Client: The target is the MmcQ/YjbR family DNA-binding protein from Thomasclavelia.

Target sequence: MQQCIDGNPYRTRILDYVAERYQSYPQFPWKSAPEHGTLKTAKGKWYGVIMHIPYRSLGIDVDGMTDVCNLKNRPEFIQELIDYKCFYPAYHMNKTYWFTILLDQKLSWKQLQELIDESYRLVSAGK

Starting minibinder: SILFEFLAEFLEEFIRNGVDDMEELYENIMSILEDYPRALEWIRRNHPDTYRLIMRAIREYEESQ

The predicted pose of the binder on its target:
């Protein structure tokens, strides 16, 4: 009994977390992809992007779709983070300052939360 | 193309509202165009206002160098 795909709970948890922690309410600006949302700091700068994309867009040879989240970090940390399991080169964003997280719950919520907080902090500091 | 339609919408939103840093903006645009080399011509034909916005962002950074 297993429901690993139906309603990815990390998507919901991220949106609830940032709304409560940062009063960051996602915007969904794309008519062709209404499930894709931007996460913005109080100054309106993007610190995250949540998308629903094919696994194959990440180079994973699996049919179907998955939720992902793009976040910022420092380039040296991103180079060390990429493992092609939880962390992938950024999808649709600059690969130097952004990276993509597969939201399939292999990454713990605590680690994901820490990465969200770091992205928010870096972008709020003008980075 | 459904993909290129989304890329046009994504780039427009990013350019208008995503970041203030001209270099970061340029690097994101170039990363997408490198990954999808036919996207720019498709956007030029199908969304000429978006194409002009993209090209302006590219030129402004390149002229600032």
């Amino acid at each position: 009994m297993q429901q690993c795909i139906d309603g990815n709970p990390y998507r919901t948890r991220i949106l609830d977390y940032v709304a409560e922690r940062y009063q960051s309410y996602p915007q969904f600006p794309w008519k062709s992809a209404p499930e894709h949302g931007t996460l913005k700091t109080a100054k309106g700068k993007w610190y995250g992007v949540i998308m629903h994309i094919p696994y194959r867009s990440l180079g994973i040879d699996v049919d179907g779709m998955t939720d992902v989240c793009n976040l910022k970090n420092r380039p040296e940390f991103i180079q060390e983070l990429i493992d092609y399991k939880c962390f992938y080169p950024a999808y649709h964003m600059n690969k130097t300052y952004w990276f993509t997280i597969l939201l399939d719950q292999k990454l713990s919520w605590k680690q994901l939360q820490e990465l969200i907080d770091e992205s928010y902090r870096l972008v709020s500091a003008g980075k | 193309s459904i993909l290129f339609e989304f890329l046009a919408e994504f780039l427009e939103e990013f350019i208008r509202n995503g970041v203030d840093d001209m270099e970061e903006l340029y690097e994101n645009i170039m990363s997408i165009l490198e990954d999808y080399p036919r996207a720019l011509e498709w956007i030029r034909r199908n969304h000429p206002d978006t194409y002009r916005l993209i090209m302006r962002a590219i030129r402004e950074y390149e002229e600032s160098q």

Consultant: All structures and binding outcomes here are computed predictions, not measurements.

Client: The first variant combines F14M, N28Q and R44A. The binder's Phe14 rests against the target's Trp46 and Met93, its Asn28 touches Met93 and hydrogen-bonds to the Asn94 backbone, and its Arg44 has no lasting contact. True or false: these swaps strengthen binding.

Consultant: False; predicted binding is essentially unchanged. Gln28 preserves the old contacts, while Met14 keeps Trp46 but loses Met93. The starting design stays.

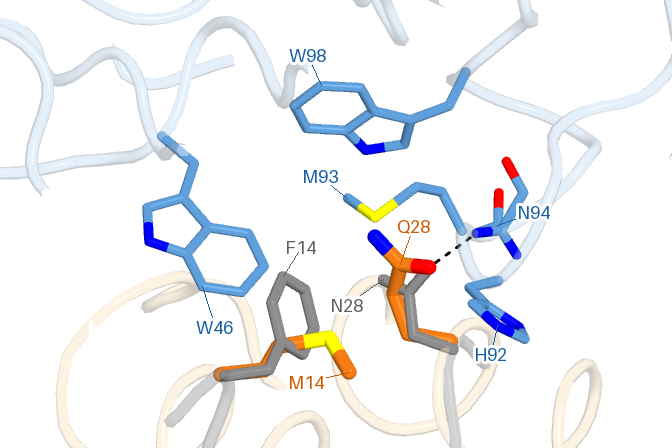
N28Q and F14M near the target's Trp46, Met93 and Asn94, with old side chains gray, new ones orange and target residues blue. Here and below, any dashes link polar atoms that lie close in one sampled model; only those that persist from model to model count as bonds in the text.

Client: In the binder's first helix, Phe10 nestles among the target's Trp30, Trp46, His92 and Met93. How would binding shift with F10A?

Consultant: It would likely weaken, and the binder can no longer be placed reliably. Alanine's methyl group probably leaves this largely aromatic pocket unfilled.

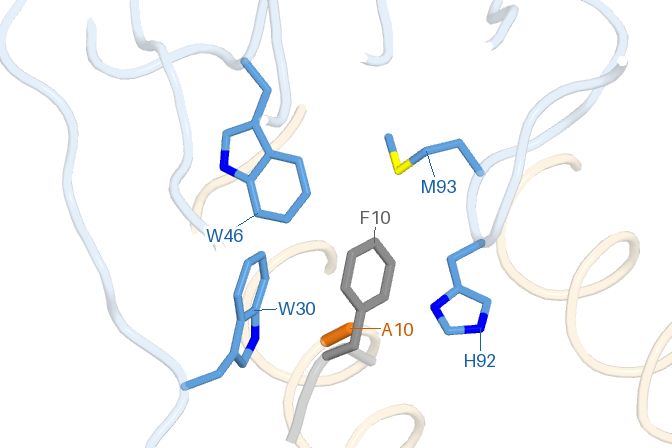
F10A with the target's Trp30, Trp46, His92 and Met93.

Client: The binder's Glu5 makes no regular contact, while Glu24, in its second helix, forms a salt bridge with the target's Lys72 and hydrogen-bonds to Trp98. Does E5D with E24D leave binding unchanged?

Consultant: No, predicted binding goes up, and both swaps carry forward. Asp24 keeps those partners, adds hydrogen bonds to Asn94 and touches Tyr97, though some contacts elsewhere lapse. The shorter acid may draw the helix toward that target loop, but its effect isn't separated from that of Asp5, which stays clear of the target.

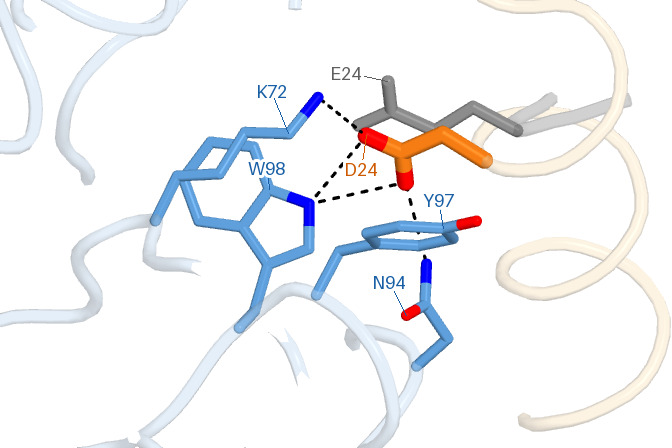
E24D with the target's Lys72, Asn94, Tyr97 and Trp98.

Client: F10E changes the binder's pocket phenylalanine, and I32L a residue touching the target's His92. Should this variant bind worse than the best design so far?

Consultant: Yes, far worse in the prediction, with no trustworthy placement. Burying a charge among aromatic rings is the likely cost, though Leu32 may contribute.

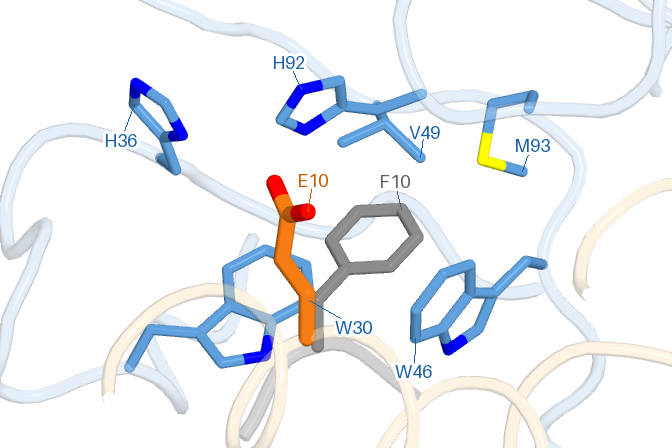
F10E with the target's Trp30, Trp46, His92 and Met93.

Client: The binder's loop residue Asn17 only brushes the target's Lys40, Gly44, Lys45 and Trp46. Its Glu27 touches Asn94 and hydrogen-bonds to Thr96. Which binds more tightly, the variant with N17E and E27L or the best design so far?

Consultant: The variant is predicted to, so both swaps are kept. Glu17 forms a salt bridge with Lys40, and Leu27 lies against Asn94, Thr96 and Tyr97. Charge pairing and nonpolar packing could each help.

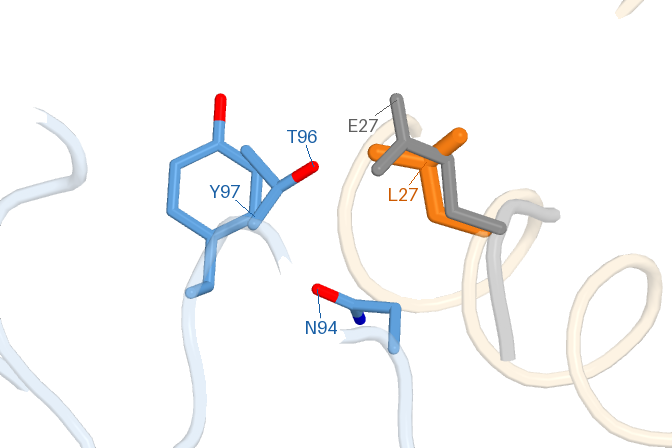
E27L with the target's Asn94, Thr96 and Tyr97.

Client: The binder's Phe14 touches the target's Trp46 and Met93, Asp24 holds its network around Lys72, and Ser31 touches Asn94. What do F14Y, D24P and S31Y together do to affinity?

Consultant: They lower predicted affinity sharply, and the docking becomes uncertain. Proline removes the acid and can distort a helix, but either bulky tyrosine could also interfere.

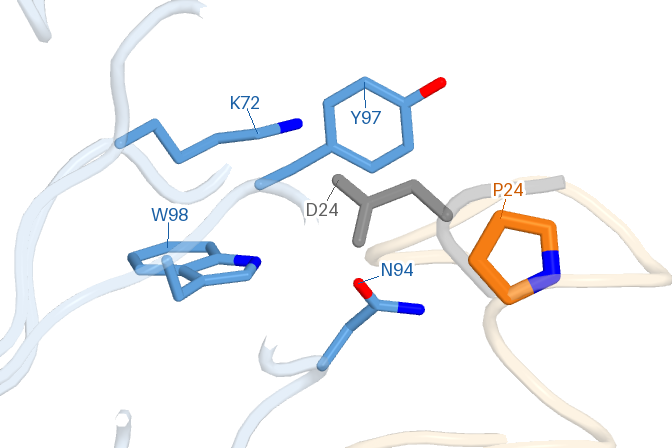
D24P with the target's Lys72, Asn94, Tyr97 and Trp98.

Client: The binder's loop residue Asp20 forms a salt bridge with the target's Lys45. True or false: D20T strengthens binding.

Consultant: False; modelled binding gets weaker. Thr20 touches Lys45 and Gly126, but that apparently cannot replace the attraction between opposite charges.

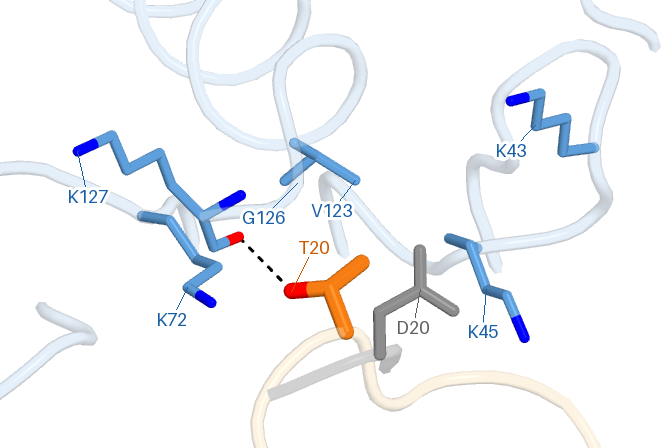
D20T with the target's Lys45, Gly126 and nearby residues.

Client: How would binding shift with D5G and D24L? The binder's Asp5 has no regular partner, while Asp24 engages the target's Lys72, Asn94, Tyr97 and Trp98.

Consultant: It would likely weaken greatly, and no dependable complex emerges. Leucine is near aspartate in size but lacks its charge and side-chain hydrogen bonding. Glycine may also loosen the first helix.

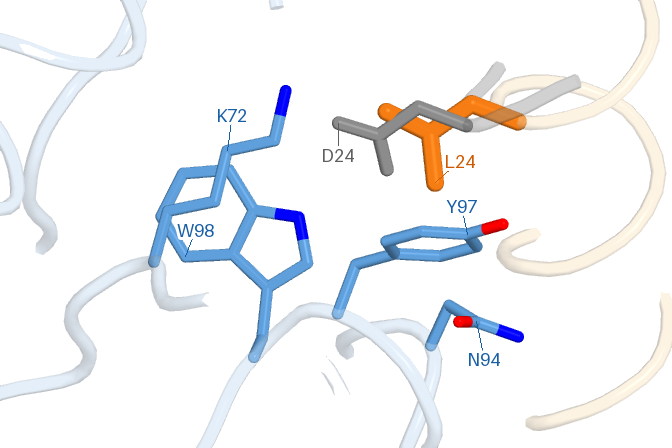
D24L with the target's Lys72, Asn94, Tyr97 and Trp98.

Client: D24E and N28Q lengthen the binder's partner for the target's Lys72 and its neighbor against Met93 and Asn94. Do they leave binding unchanged?

Consultant: Yes, about unchanged in the prediction, so neither is adopted. Glu24 retains the salt bridge and hydrogen bonds to Asn94 and Trp98, and Gln28 also reaches the His92 backbone. Preserving the chemistry seems to make the extra length tolerable.

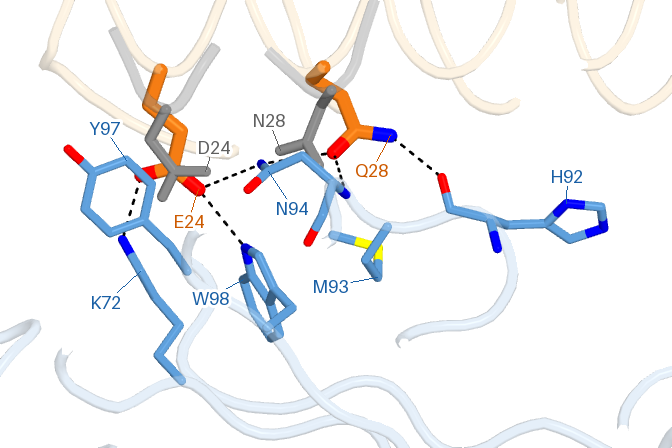
D24E and N28Q with the target's Lys72, His92, Asn94 and Trp98.

Client: The binder's Asp24 pairs with the target's Lys72, and Leu27 lies along Asn94, Thr96 and Tyr97. Should D24F with L27Y bind worse than the best design so far?

Consultant: Yes, it is expected to be far worse, and its position on the target is unresolved. The salt bridge becomes impossible, and the rings may crowd the target loop.

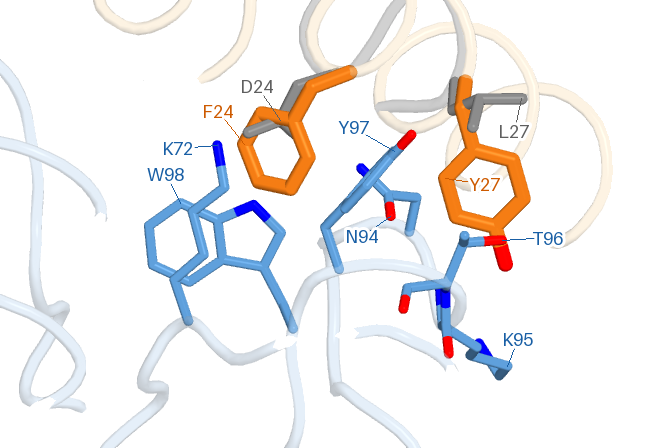
D24F and L27Y laid onto the earlier design's pose, near the target's Lys72, Asn94 and Tyr97.

Client: The binder's Phe10 and Phe14 share the target's Trp46 and Met93, and Phe10 also meets Trp30 and His92. Which binds more tightly, the variant with F10V and F14M or the best design so far?

Consultant: The best design so far, by a wide predicted margin. Val10 reaches only Trp30, whereas Met14 keeps both partners. Since F14M was tolerated in an earlier combination, an underfilled pocket at position 10 is the likelier cause.

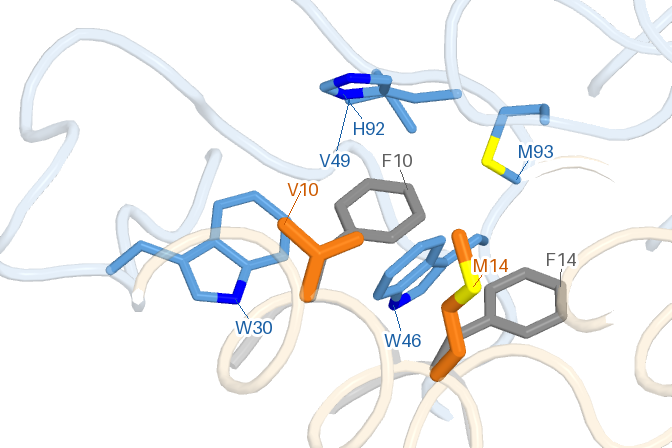
F10V and F14M with the target's Trp30, Trp46, His92 and Met93.

Client: The binder's Glu17 pairs with the target's Lys40. What does E17K do to affinity?

Consultant: It lowers predicted affinity. Lys17 puts a positive charge close to Lys40, presumably turning attraction into repulsion.

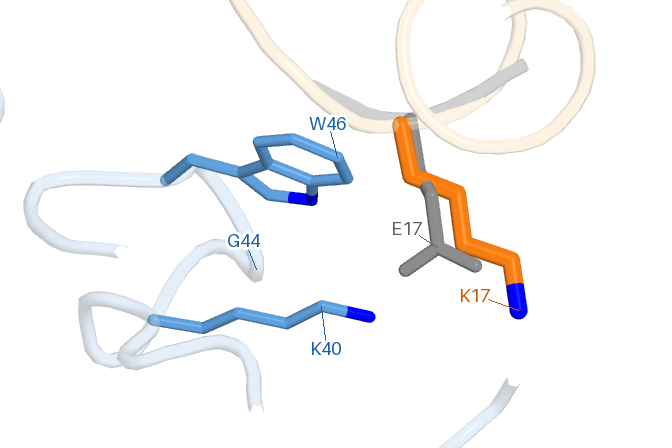
E17K with the target's Lys40, Gly44 and Trp46.

Client: The binder's Asn28 touches the target's Met93 and Asn94 and hydrogen-bonds to the latter. True or false: N28T strengthens binding.

Consultant: True, predicted binding improves, and Thr28 carries forward. It keeps the Met93 contact and the hydrogen bonds to Asn94. A compact polar side chain may fit more neatly, but the contacts don't explain the gain.

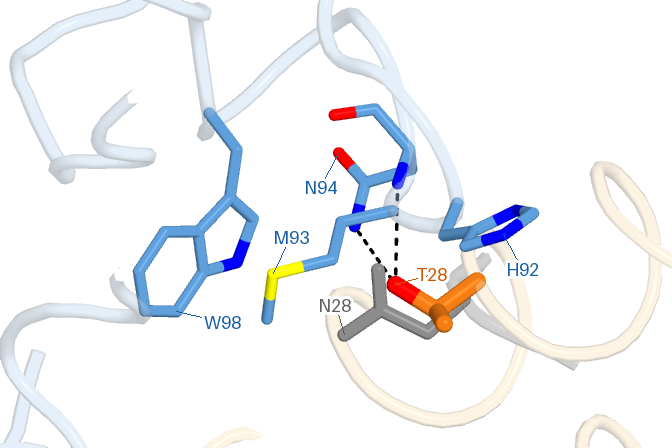
N28T with the target's His92, Met93, Asn94 and Trp98.

Client: How would binding shift with E17A and I32A, given that the binder's Glu17 pairs with the target's Lys40 and its Ile32 leans on His92?

Consultant: It would likely weaken a great deal. Ala17 loses the salt bridge and only grazes the nearby loop, while Ala32 falls short of His92. Either loss, or both, could be responsible.

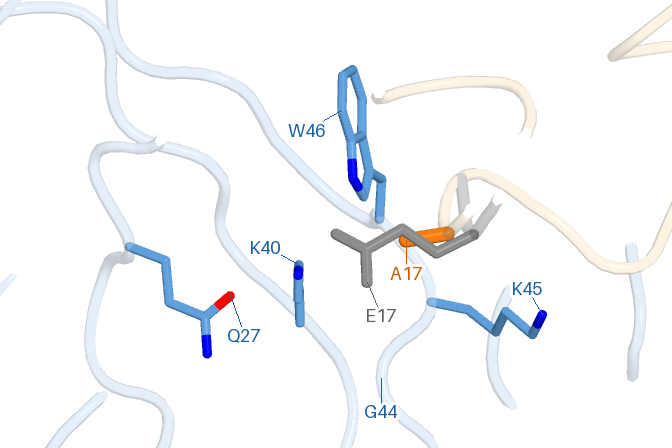
E17A with the target's Lys40, Gly44, Lys45 and Trp46.

Client: The binder's Asp24 still engages the target's Lys72, Asn94, Tyr97 and Trp98. Does D24N leave binding unchanged?

Consultant: No, predicted binding goes down steeply. Asn24 has nearly the same shape and keeps the hydrogen bonds to Asn94 and Trp98, but the Lys72 salt bridge is gone. This lone swap is the clearest sign that the charge itself matters.

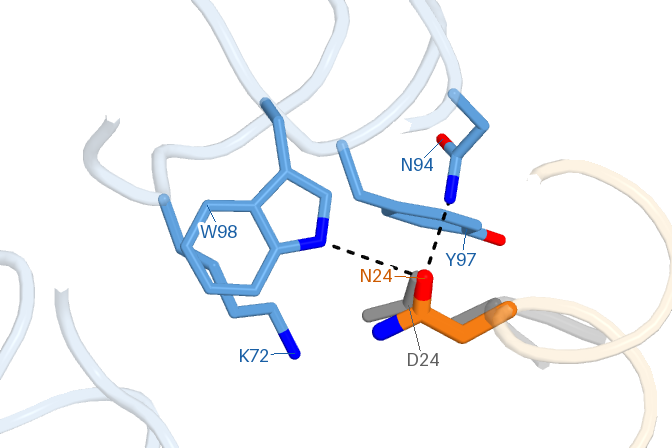
D24N with the target's Lys72, Asn94, Tyr97 and Trp98.

Client: The binder's Asp24 and Thr28 both hydrogen-bond to the target's Asn94. Should D24E with T28M bind worse than the best design so far?

Consultant: Yes, far worse by prediction. Glu24 keeps Lys72 and Trp98, and Met28 touches Met93 and Asn94, but neither hydrogen-bonds to Asn94. Glu24 was tolerated beside Gln28, so losing the polar group at 28 is the likelier problem.

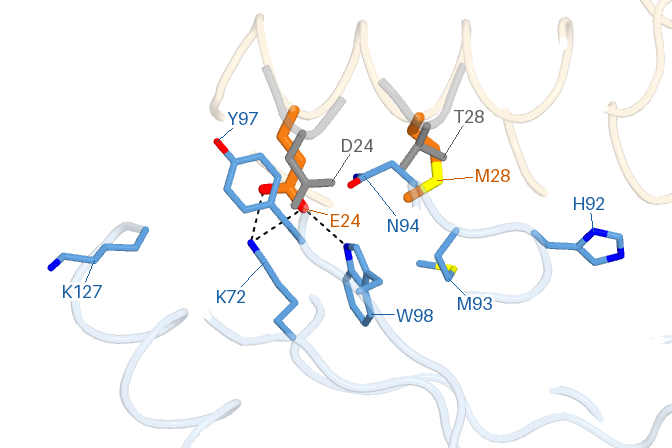
D24E and T28M with the target's Lys72, Met93, Asn94 and Trp98.

Client: Glu41, in the binder's third helix, has no lasting target contact. Which binds more tightly, the E41D variant or the best design so far?

Consultant: Neither; they look equivalent in the prediction, and Glu41 stays. Asp41 also sits away from the target, which probably explains the indifference.

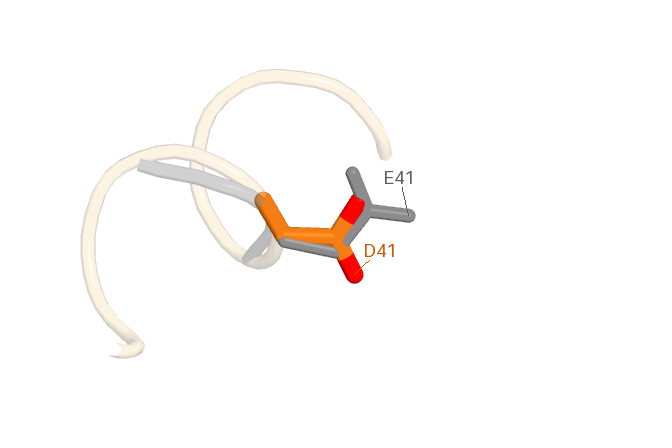
E41D, with no target residue close enough to draw.

Client: The binder's Glu13 rests on the target's Pro29, Trp30 and Trp46, Phe14 touches Trp46 and Met93, and Arg16 has no regular partner. What do E13S, F14L and R16Q do to affinity?

Consultant: They raise predicted affinity, and all three are kept. Ser13 hydrogen-bonds to Trp30 and touches both tryptophans, Leu14 retains the old partners, and Gln16 stays unengaged. The binder's Glu9 and Glu17 also gain hydrogen bonds with the target's Lys31 and Lys45. Smaller side chains may let the helix settle closer, though no single swap can be credited.

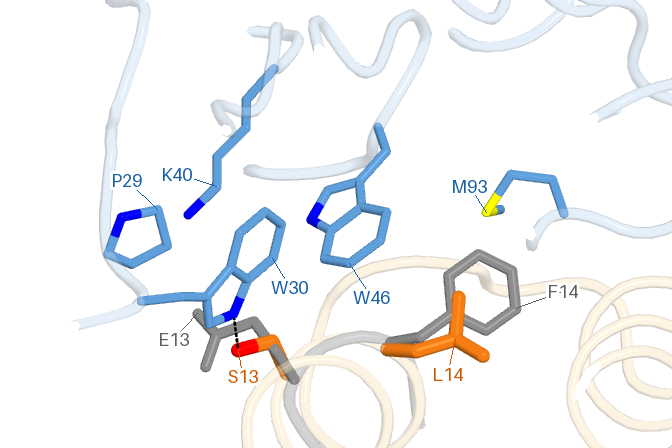
E13S and F14L with the target's Pro29, Trp30, Trp46 and Met93.

Client: The binder's Glu17 pairs with the target's Lys40, and Val19 just skims Met93. True or false: E17Q with V19F strengthens binding.

Consultant: False; computed binding gets weaker. Gln17 hydrogen-bonds to Lys40 and Trp46, and Phe19 lies against Trp46 and Met93. Those contacts may not repay the lost salt bridge, or the ring may itself fit poorly.

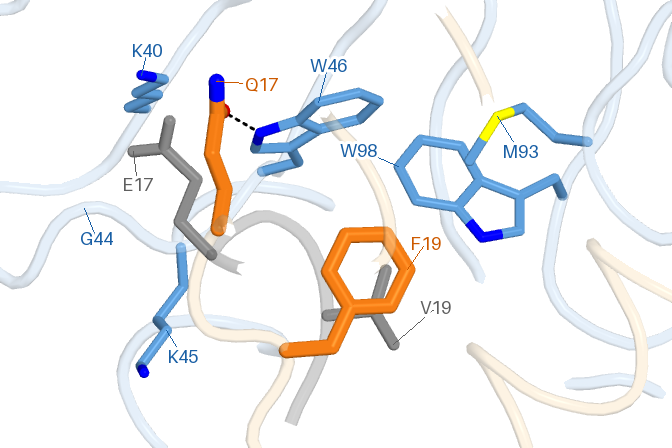
E17Q and V19F with the target's Lys40, Trp46 and Met93.

Client: Which design comes out best overall?

Consultant: The one carrying E5D, E13S, F14L, R16Q, N17E, E24D, E27L and N28T. It is predicted to bind far better than the start, with a confidently modelled interface.

Final sequence: SILFDFLAEFLESLIQEGVDDMEDLYLTIMSILEDYPRALEWIRRNHPDTYRLIMRAIREYEESQ

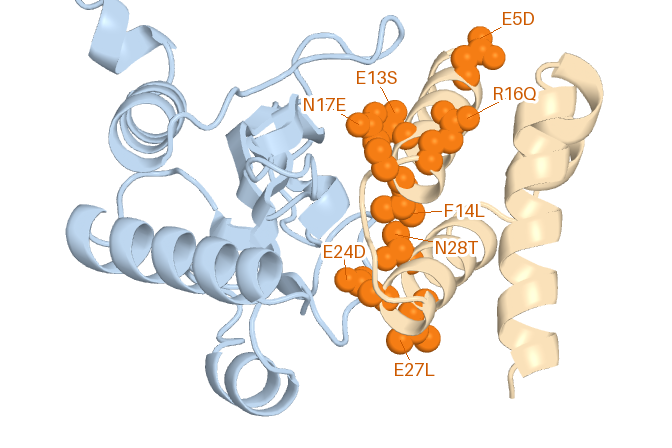
The whole final complex, with the target pale blue, the binder pale orange and side chains that differ from the start as orange spheres.

Client: What does this target want from a binder?

Consultant: The predictions favor a nonpolar core flanked by acids. The binder's Phe10 fills the pocket formed by the target's Trp30, Trp46, His92 and Met93, with Leu14 alongside and Ile32 against His92. Acids at binder positions 17, 20 and 24 pair with the target's Lys40, Lys45 and Lys72, respectively. Position 28 suits a polar side chain that hydrogen-bonds to the target's Asn94, with threonine the best of those tried. Ser13 and Leu27 belong to favored combinations, though neither was isolated.

The predictions argue against small or charged residues at binder position 10, against neutralizing those acids, especially Asp24, against a positive charge at 17, and probably against a nonpolar residue at 28.